Mutating an antibody Fv against an Actinomycetota DNA-binding protein

The target is a DNA-binding protein from an Actinomycetota bacterium, possibly just one domain of it. The site takes in a short helix, several strands and the neighbouring loops. All structures and binding effects here are inferred by computation, and none has been observed experimentally.

Target sequence: MRRRGTEVADTRPALLCGGEPVAIAEVLPRRRVVVLGQVTHMRARPTDGIPSLAVTISDGTGAVTAVWTGRRAIGGITLGRRLAVEGVGRLVGDRLEFTNPSYELQP

Starting heavy and light chains: VH: EVQLVESGGGLVQPGGSLRLSCAASGFTFSEFAIHWVRQAPGKGLEWVAYITGFIGRTSYADSVKGRFTISADTSKNTAYLQMNSLRAEDTAVYYCARNGDEENGGRLLYFEYWGQGTLVTVSS VL: DIQMTQSPSSLSASVGDRVTITCRASQSINNYLAWYQQKPGKAPKLLIYSASTLQSGVPSRFSGSRSGTDFTLTISSLQPEDFATYYCQQYISSRTFTFGQGTKVEIK

The predicted pose of the binder on its target:
């Protein structure tokens, strides 16, 4: 549990309330988690006639991919953005992937 | 070019303190972790601690918890290891190391680049 | 805790020999294993990550493989500069990073 009440800028996202970010290196598949990282790579990728946005998020311990279907872009999600996501990941190759996770932009 | 340069090693008495520095260059500090790994004379490698440049997440080996503190100054691209209550078994060459690049997969806590090390001798 | 057991602890070989070093994990670590080379008085150097992926700049005579919890580093034709100590290291967790004890490769 993150410490609260003593900081002016609580980094806990509103969409992810009650959850503390875990190190990406500790994320397990099929468990609901909150991760916080920096966007290091973005790409729109096609999926059978439906566009998707794939975003790589890294916290210095590891990297995950967040994918949103039906979009090529999401306002505010840009390279270098601090981004929190919450969801259940699945292993795709050697990296966990979150499909349509909840997210919150961080300053 | 990635460079890591350790400094601050020396001779210290048991129970004493010493602070090591790891000056880093050639990469975006906030995207990586800096580790300390030590090697006692004639012995193998032992991981000590890491700190991430992103939000300063830390982890420590059980052998040093409560005695060592890792920190970073991101404006100077430098990590520090404050070593207190030193013991003879802490005698080692201390290396700093940077983890792997996210392009290489999802778990990155292997040691892609290493400094040349700084010797700490704890002797009565 | 995850223990990494290397074998042999040392070996003697001639230039041109095929050298095989093994590392066994005490539990599953998937492919999260790295190999390092260390020469006397020098820092370790990364050779292999993800069990079998060769680090950039490392000669192709080095290779890594996995069978379950058994990992192998192979040097297909030993060169004079390959006489060193080799370490494996697991990185499945962000809380512990266990090295094998090392394997010293010496000139016969």
């Amino acid at each position: 549990m993150r410490r609260r009440g003593t900081e002016v800028a609580d980094t806990r996202p509103a969409l992810l309330c009650g959850g503390e970010p875990v190190a990406i290196a500790e994320v397990l598949p099929r468990r609901r988690v909150v991760v916080l990282g920096q966007v290091t790579h973005m790409r729109a990728r096609p999926t059978d006639g439906i566009p998707s946005l794939a975003v790589t998020i890294s916290d210095g311990t590891g990297a995950v991919t967040a994918v949103w279907t039906g979009r090529r872009a999401i306002g505010g999600i840009t390279l270098g953005r601090r981004l929190a996501v919450e969801g259940v990941g699945r292993l795709v190759g050697d990296r966990l992937e979150f499909t349509n996770p909840s997210y919150e932009l961080q300053p | 070019e990635v460079q890591l340069v350790e400094s601050g090693g020396g001779l210290v008495q048991p129970g004493g303190s010493l602070r090591l520095s790891c000056a880093a260059s050639g990469f975006t500090f906030s995207e990586f972790a800096i580790h300390w790994v030590r090697q006692a004379p004639g012995k193998g490698l032992e991981w000590v601690a890491y700190i991430t440049g992103f939000i300063g997440r830390t982890s420590y080996a059980d052998s040093v918890k409560g005695r060592f503190t890792i920190s970073a100054d991101t404006s100077k691209n430098t990590a520090y290891l404050q070593m207190n209550s030193l013991r003879a078994e802490d005698t080692a060459v201390y290396y700093c190391a940077r983890n792997g690049d996210e392009e290489n997969g999802g778990r990155l806590l292997y040691f892609e680049y290493w400094g040349q090390g700084t010797l700490v001798t704890v002797s009565s | 805790d995850i223990q990494m057991t290397q074998s042999p602890s040392s070996l003697s070989a001639s230039v041109g020999d095929r050298v095989t070093i093994t590392c066994r994990a005490s539990q599953s670590i998937n492919n999260y294993l790295a190999w390092y080379q260390q020469k006397p008085g020098k820092a370790p150097k990364l050779l292999i990550y993800s069990a079998s992926t060769l680090q950039s700049g490392v000669p192709s005579r080095f290779s890594g493989s996995r069978s379950g919890t058994d990992f192998t580093l192979t040097i297909s034709s030993l060169q004079p500069e390959d006489f060193a100590t080799y370490y494996c290291q697991q990185y499945i967790s962000s809380r512990t990073f266990t090295f094998g004890q090392g394997t010293k490769v010496e000139i016969k």

Numbering runs sequentially along each chain. At the start, heavy Phe54 rests against target Leu36, Gly37, Gln38, Asp59 and Arg82. Heavy CDR3 follows the target's Gly60 to Ala63 stretch and reaches Arg95, while light Ser93 and Ser94 hydrogen bond to target Glu26. Each mutant is built on and compared with the template, meaning the best design so far.

Heavy F32Y adds a hydroxyl to a CDR1 phenylalanine that only grazes target Gly60. Binding is predicted to be preserved, and the template stays. Tyr32 makes the same glancing contact, so the hydroxyl seems to find no use.

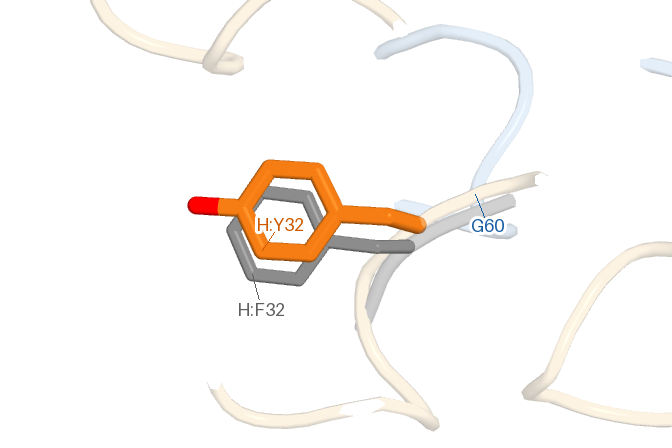
Heavy F32Y beside target Gly60, with the old side chain in gray, the new one in orange and target residues in blue. The close-ups each come from a single predicted structure, whose polar contacts are dashed; the text follows the consensus of the predictions, so the two can differ.

Heavy E102D shortens a CDR3 glutamate that lies against target Thr40 and holds target Arg95 through both a salt bridge and a backbone hydrogen bond. The interface is likely far worse than the template's, so the mutation is dropped. No reliable pose emerges. Aspartate keeps the charge with one carbon less, so reach may matter in this version of the loop.

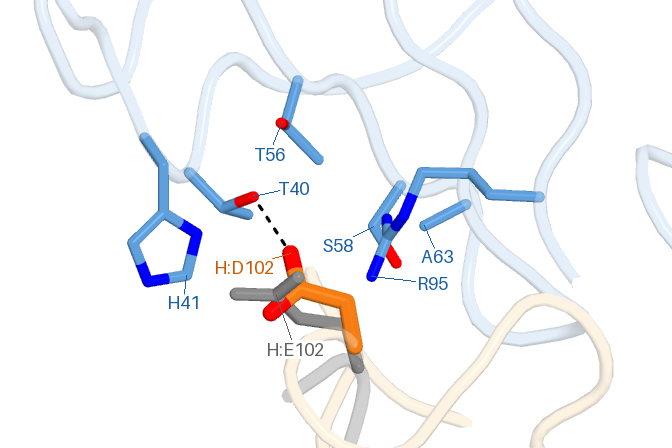
Heavy E102D with target Thr40, Thr56, Ser58 and Arg95.

Heavy E102W+G106K replaces that same glutamate along with a glycine whose backbone hydrogen bonds to the backbone of target Ala63. Predicted affinity falls sharply, and both mutations are discarded. The model cannot place this mutant with confidence. Either larger side chain could disturb the loop, and the pair does not tell us which.

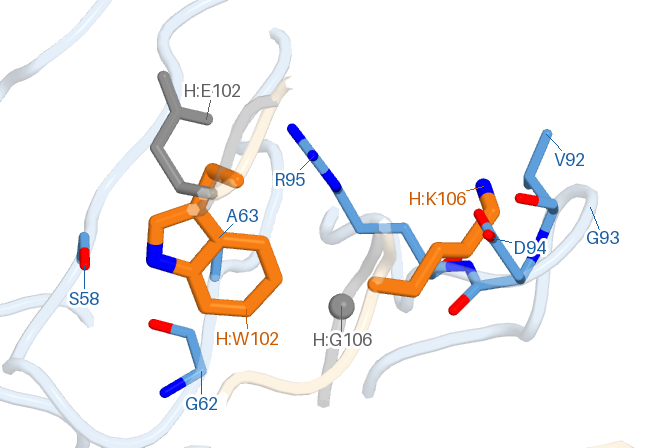
Heavy E102W+G106K laid onto the template's pose, with target Gly62, Ala63, Asp94 and Arg95.

Heavy S30T+F32W alters two CDR1 residues: Ser30, which hydrogen bonds to target Gln38, and Phe32, at the edge of target Gly60. Introduced together, they are predicted to impair binding severely and are not kept. There is no trustworthy pose to inspect. Threonine's branch or tryptophan's larger ring might crowd the loop, but that is a guess.

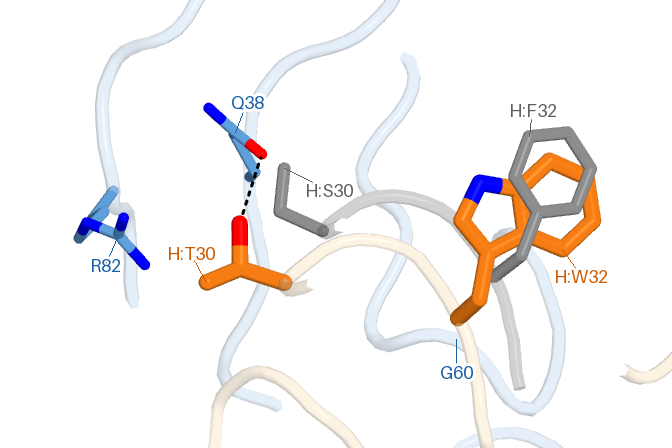
Heavy S30T+F32W with target Gln38, Gly60 and Arg82.

Heavy E102N puts a short, neutral amide in place of the glutamate that contacts target Thr40 and Arg95. Given this mutation, the binder will likely bind far worse, so the template stands. The pose is again uncertain. Asparagine cannot form the salt bridge and probably offers too little surface to compensate.

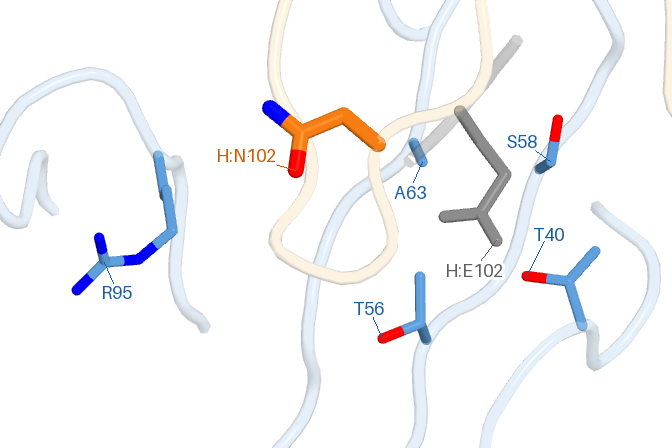
Heavy E102N with target Thr40, Ala63 and Arg95.

Heavy Y50F+L108V trims two residues that sit against target Thr61. Heavy Leu108 also covers target Gly62 and forms a main-chain hydrogen bond with Thr61. The pair weakens predicted binding and is set aside. No dependable pose results, so thinner packing around this target loop is only a possible cause, and neither mutation can be singled out.

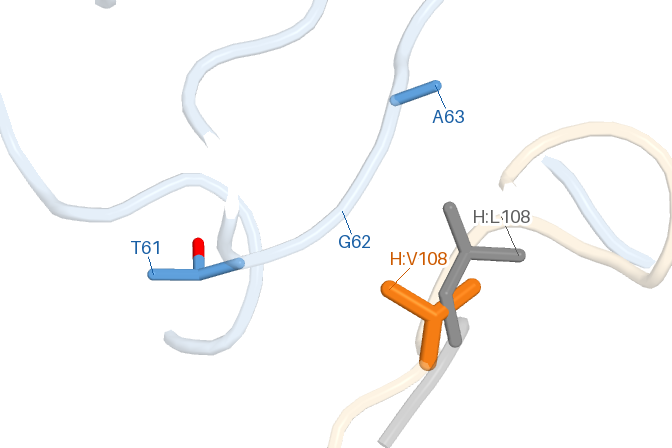
Heavy L108V with target Thr61, Gly62 and Ala63.

Heavy G106Y places an aromatic ring on the glycine that pairs with the backbone of target Ala63. Binding is predicted to be badly impaired, and the glycine stays. The mutant has no convincing pose. Glycine allows close approach between backbones and permits angles other residues resist, and tyrosine may take away either advantage.

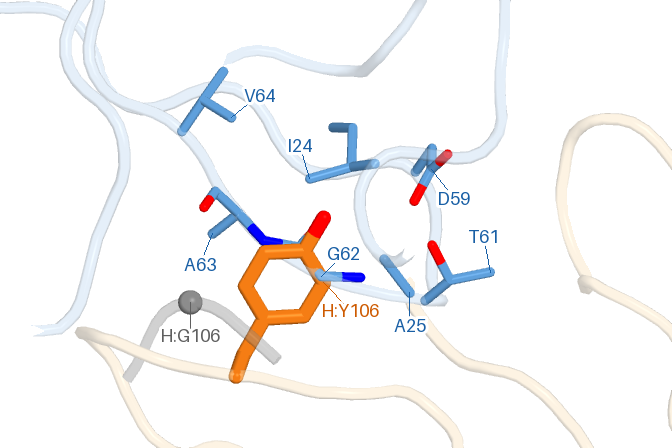
Heavy G106Y laid onto the template's pose, with target Ile24, Ala25, Gly62 and Ala63.

Heavy E102Y swaps the glutamate on target Thr40 and Arg95 for a long, uncharged aromatic residue. The interface is likely better than the template's, and this mutant becomes the new template. Tyr102 keeps the packing on Thr40 and its own backbone bond to Arg95, and adds a hydrogen bond to the Thr40 backbone. The salt bridge is evidently dispensable, perhaps because a ring tipped with a hydroxyl supplies both surface and a polar contact.

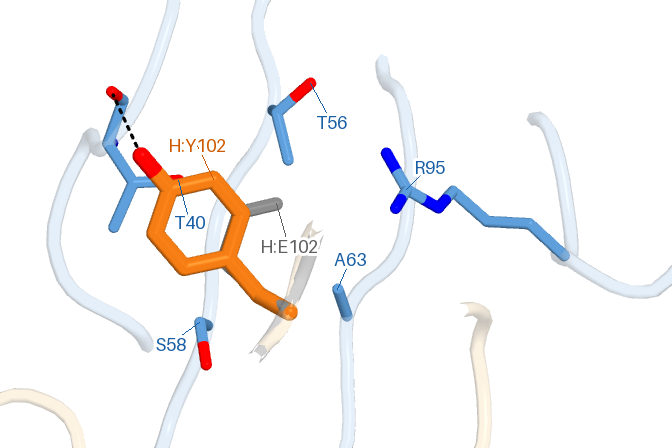
Heavy E102Y with target Thr40, Thr56, Ser58 and Arg95.

Heavy G106K now comes alone, at a glycine whose backbone bonds to both target Ala63 and Asp94 in this template. Predicted affinity drops steeply, and the mutation is rejected. No pose is well supported. A flexible, positive side chain near an aspartate fares as poorly as the ring did, which suggests a problem of space or backbone shape. This mutation may also have been enough to spoil the earlier pair with E102W.

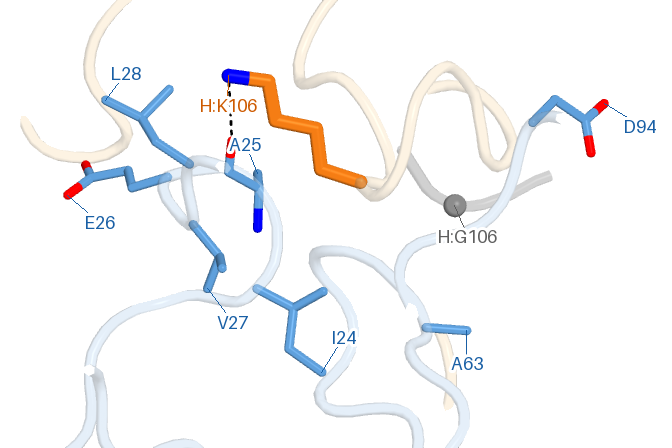
Heavy G106K with target Ala25, Glu26, Ala63 and Asp94.

Heavy G105S + light F97L changes a glycine whose backbone bonds to target Arg95 and a light CDR3 phenylalanine with no persistent target contact. Together they improve predicted binding, and both join the template. Heavy Ser105 hydrogen bonds to target Asp94 in place of the Arg95 contact, while light Leu97 stays off the target. A small hydroxyl suits a carboxylate, but the leucine could be helping indirectly, so the credit belongs to the pair.

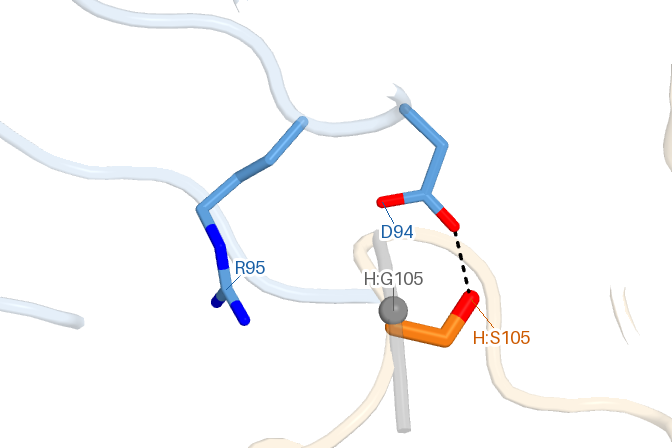
Heavy G105S with target Asp94 and Arg95.

Light S50H enlarges a CDR2 serine that just brushes target Asp94. With it, the binder will likely bind much worse, so the serine is retained. Light His50 makes no lasting target contact, and three heavy-chain hydrogen bonds disappear: Tyr102 to target Arg95, and both Ser105 and Gly106 to target Asp94. The ring probably nudges heavy CDR3 out of register, showing how a peripheral residue can affect its neighbours.

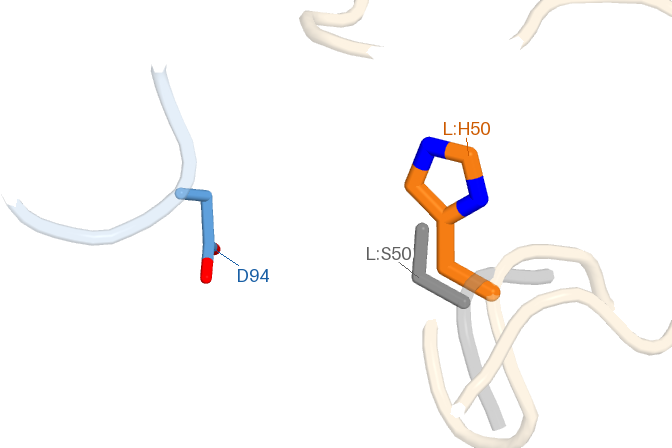
Light S50H beside target Asp94.

Heavy S105Y+L108Q replaces the serine bonded to target Asp94 and the leucine lying over target Thr61 and Gly62. The combination weakens predicted binding and is not carried forward. Gln108 keeps the leucine's contacts, extends to target Gly60, and adds hydrogen bonds to target Ser58 and the Gly62 backbone. However, Tyr105 has no stable contact, and heavy Tyr102 and Gly106 lose their backbone bonds to target Arg95 and Asp94. Those losses seem to outweigh the gains, though neither mutation is tested alone.

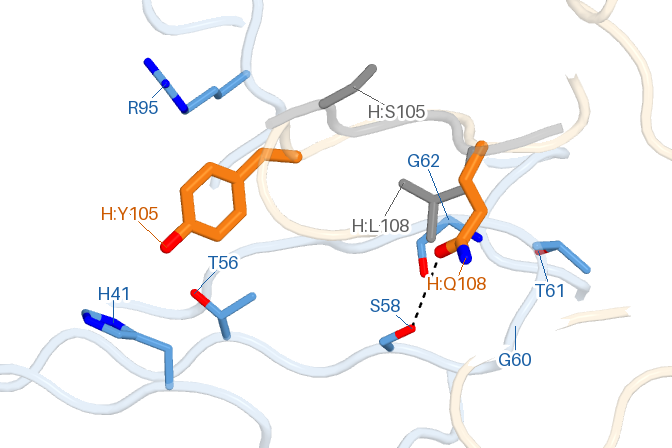
Heavy S105Y+L108Q with target Ser58, Gly60, Thr61, Gly62 and Arg95.

Heavy F32V+Y102D shrinks the phenylalanine skimming target Gly60 and the tyrosine that contacts target Thr40 and Arg95. Binding is predicted to be roughly preserved, and the template is unchanged. Val32 still grazes Gly60, and Asp102 keeps the backbone bond to Arg95 but leaves Thr40. Heavy Glu103 and Ser105 gain backbone bonds to Arg95, and heavy Gly106 pairs with the target Asp94 backbone. Meanwhile, Ser105 loses its bond to Asp94 and heavy Leu108 stops packing on target Thr61. Aspartate at heavy 102 was very costly earlier, so its effect seems to depend on context, with this loop able to rearrange and compensate.

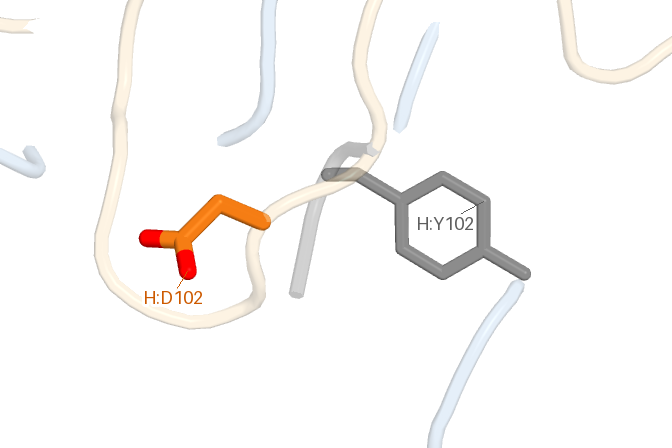
Heavy Y102D with the old binder laid onto the new pose, where no target residue is near enough to draw.

Heavy R57S shortens a CDR2 arginine that hydrogen bonds to the backbone of target Pro21 and leans on target Ala23. The interface is likely about equal to the template's, which remains in place. Ser57 gives up both contacts and only skims target Glu20. The arginine's contacts apparently add little, perhaps because ordering a long side chain costs about what it earns.

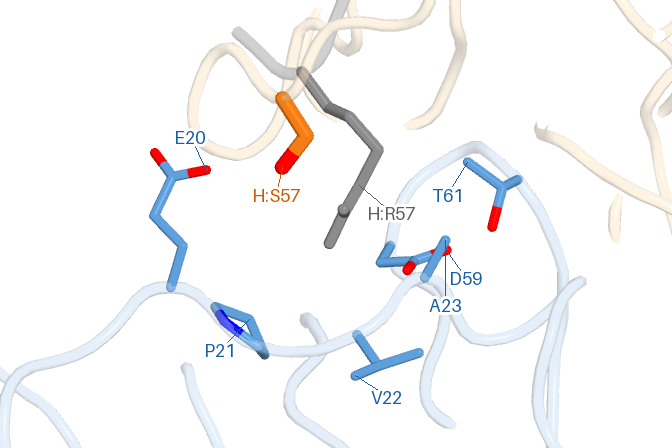
Heavy R57S with target Glu20, Pro21 and Ala23.

Heavy R57H+G106I changes that arginine on target Pro21 and Ala23, plus the glycine bonded to target Ala63 and Asp94. Predicted affinity goes far down, and neither mutation is adopted. His57 still touches Ala23. Ile106 pairs with the Asp94 backbone and meets target Leu96, while heavy Ser105 leaves Asp94 to take over the Ala63 bond. Heavy Asn104 settles against target Arg95, and heavy Tyr102 loses both Thr40 and Arg95. The loop appears to have slipped. Given the other results at these positions, isoleucine is the likelier cause, although it is not isolated.

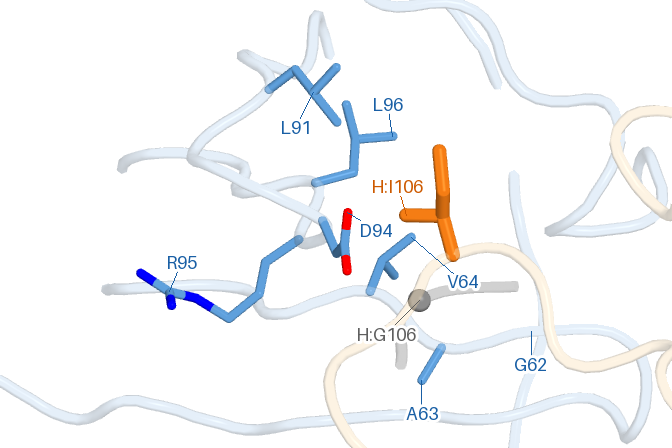
Heavy G106I with target Ala63, Asp94, Arg95 and Leu96.

The best design overall carries heavy E102Y+G105S and light F97L. It is predicted to bind far better than the start, with moderate confidence in the modelled interface.

Final heavy and light chains: VH: EVQLVESGGGLVQPGGSLRLSCAASGFTFSEFAIHWVRQAPGKGLEWVAYITGFIGRTSYADSVKGRFTISADTSKNTAYLQMNSLRAEDTAVYYCARNGDYENSGRLLYFEYWGQGTLVTVSS VL: DIQMTQSPSSLSASVGDRVTITCRASQSINNYLAWYQQKPGKAPKLLIYSASTLQSGVPSRFSGSRSGTDFTLTISSLQPEDFATYYCQQYISSRTLTFGQGTKVEIK

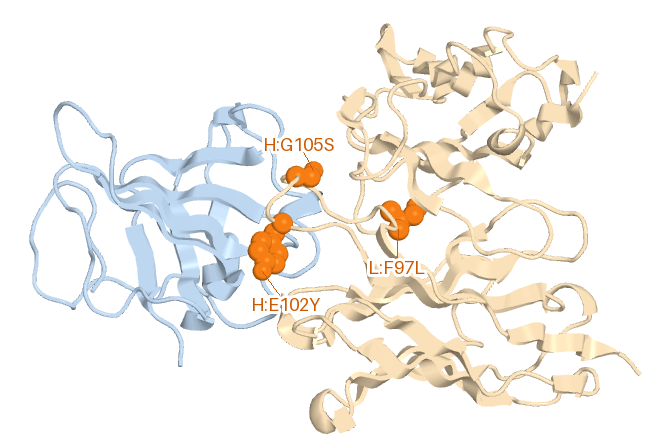
The final complex, with the target in pale blue, the binder in pale orange and the side chains that differ from the start as orange spheres.

For this target, the predictions favor a heavy CDR3 whose backbone fits closely against target Thr61, Ala63, Asp94 and Arg95. That means glycine at heavy 106 and preferably tyrosine at heavy 102, packed on target Thr40. They also favor a small hydroxyl at heavy 105 facing target Asp94, tested only alongside light Leu97. Heavy Leu108 and Tyr50 around target Thr61, and heavy Ser30 at target Gln38, are worth keeping, though the evidence comes from paired mutations.

Heavy Phe54 on the target's strands, heavy Asn99 and Arg107 bonding to target backbone, and light Ser93 and Ser94 at target Glu26 also carry the modelled interface, but are untested. Heavy 57 looks tolerant, as does heavy 32 for tyrosine or valine. The predictions argue against bulk at heavy 106 or light 50, and probably at heavy 105, and against any added contact that pulls the loop away from target Asp94 and Arg95.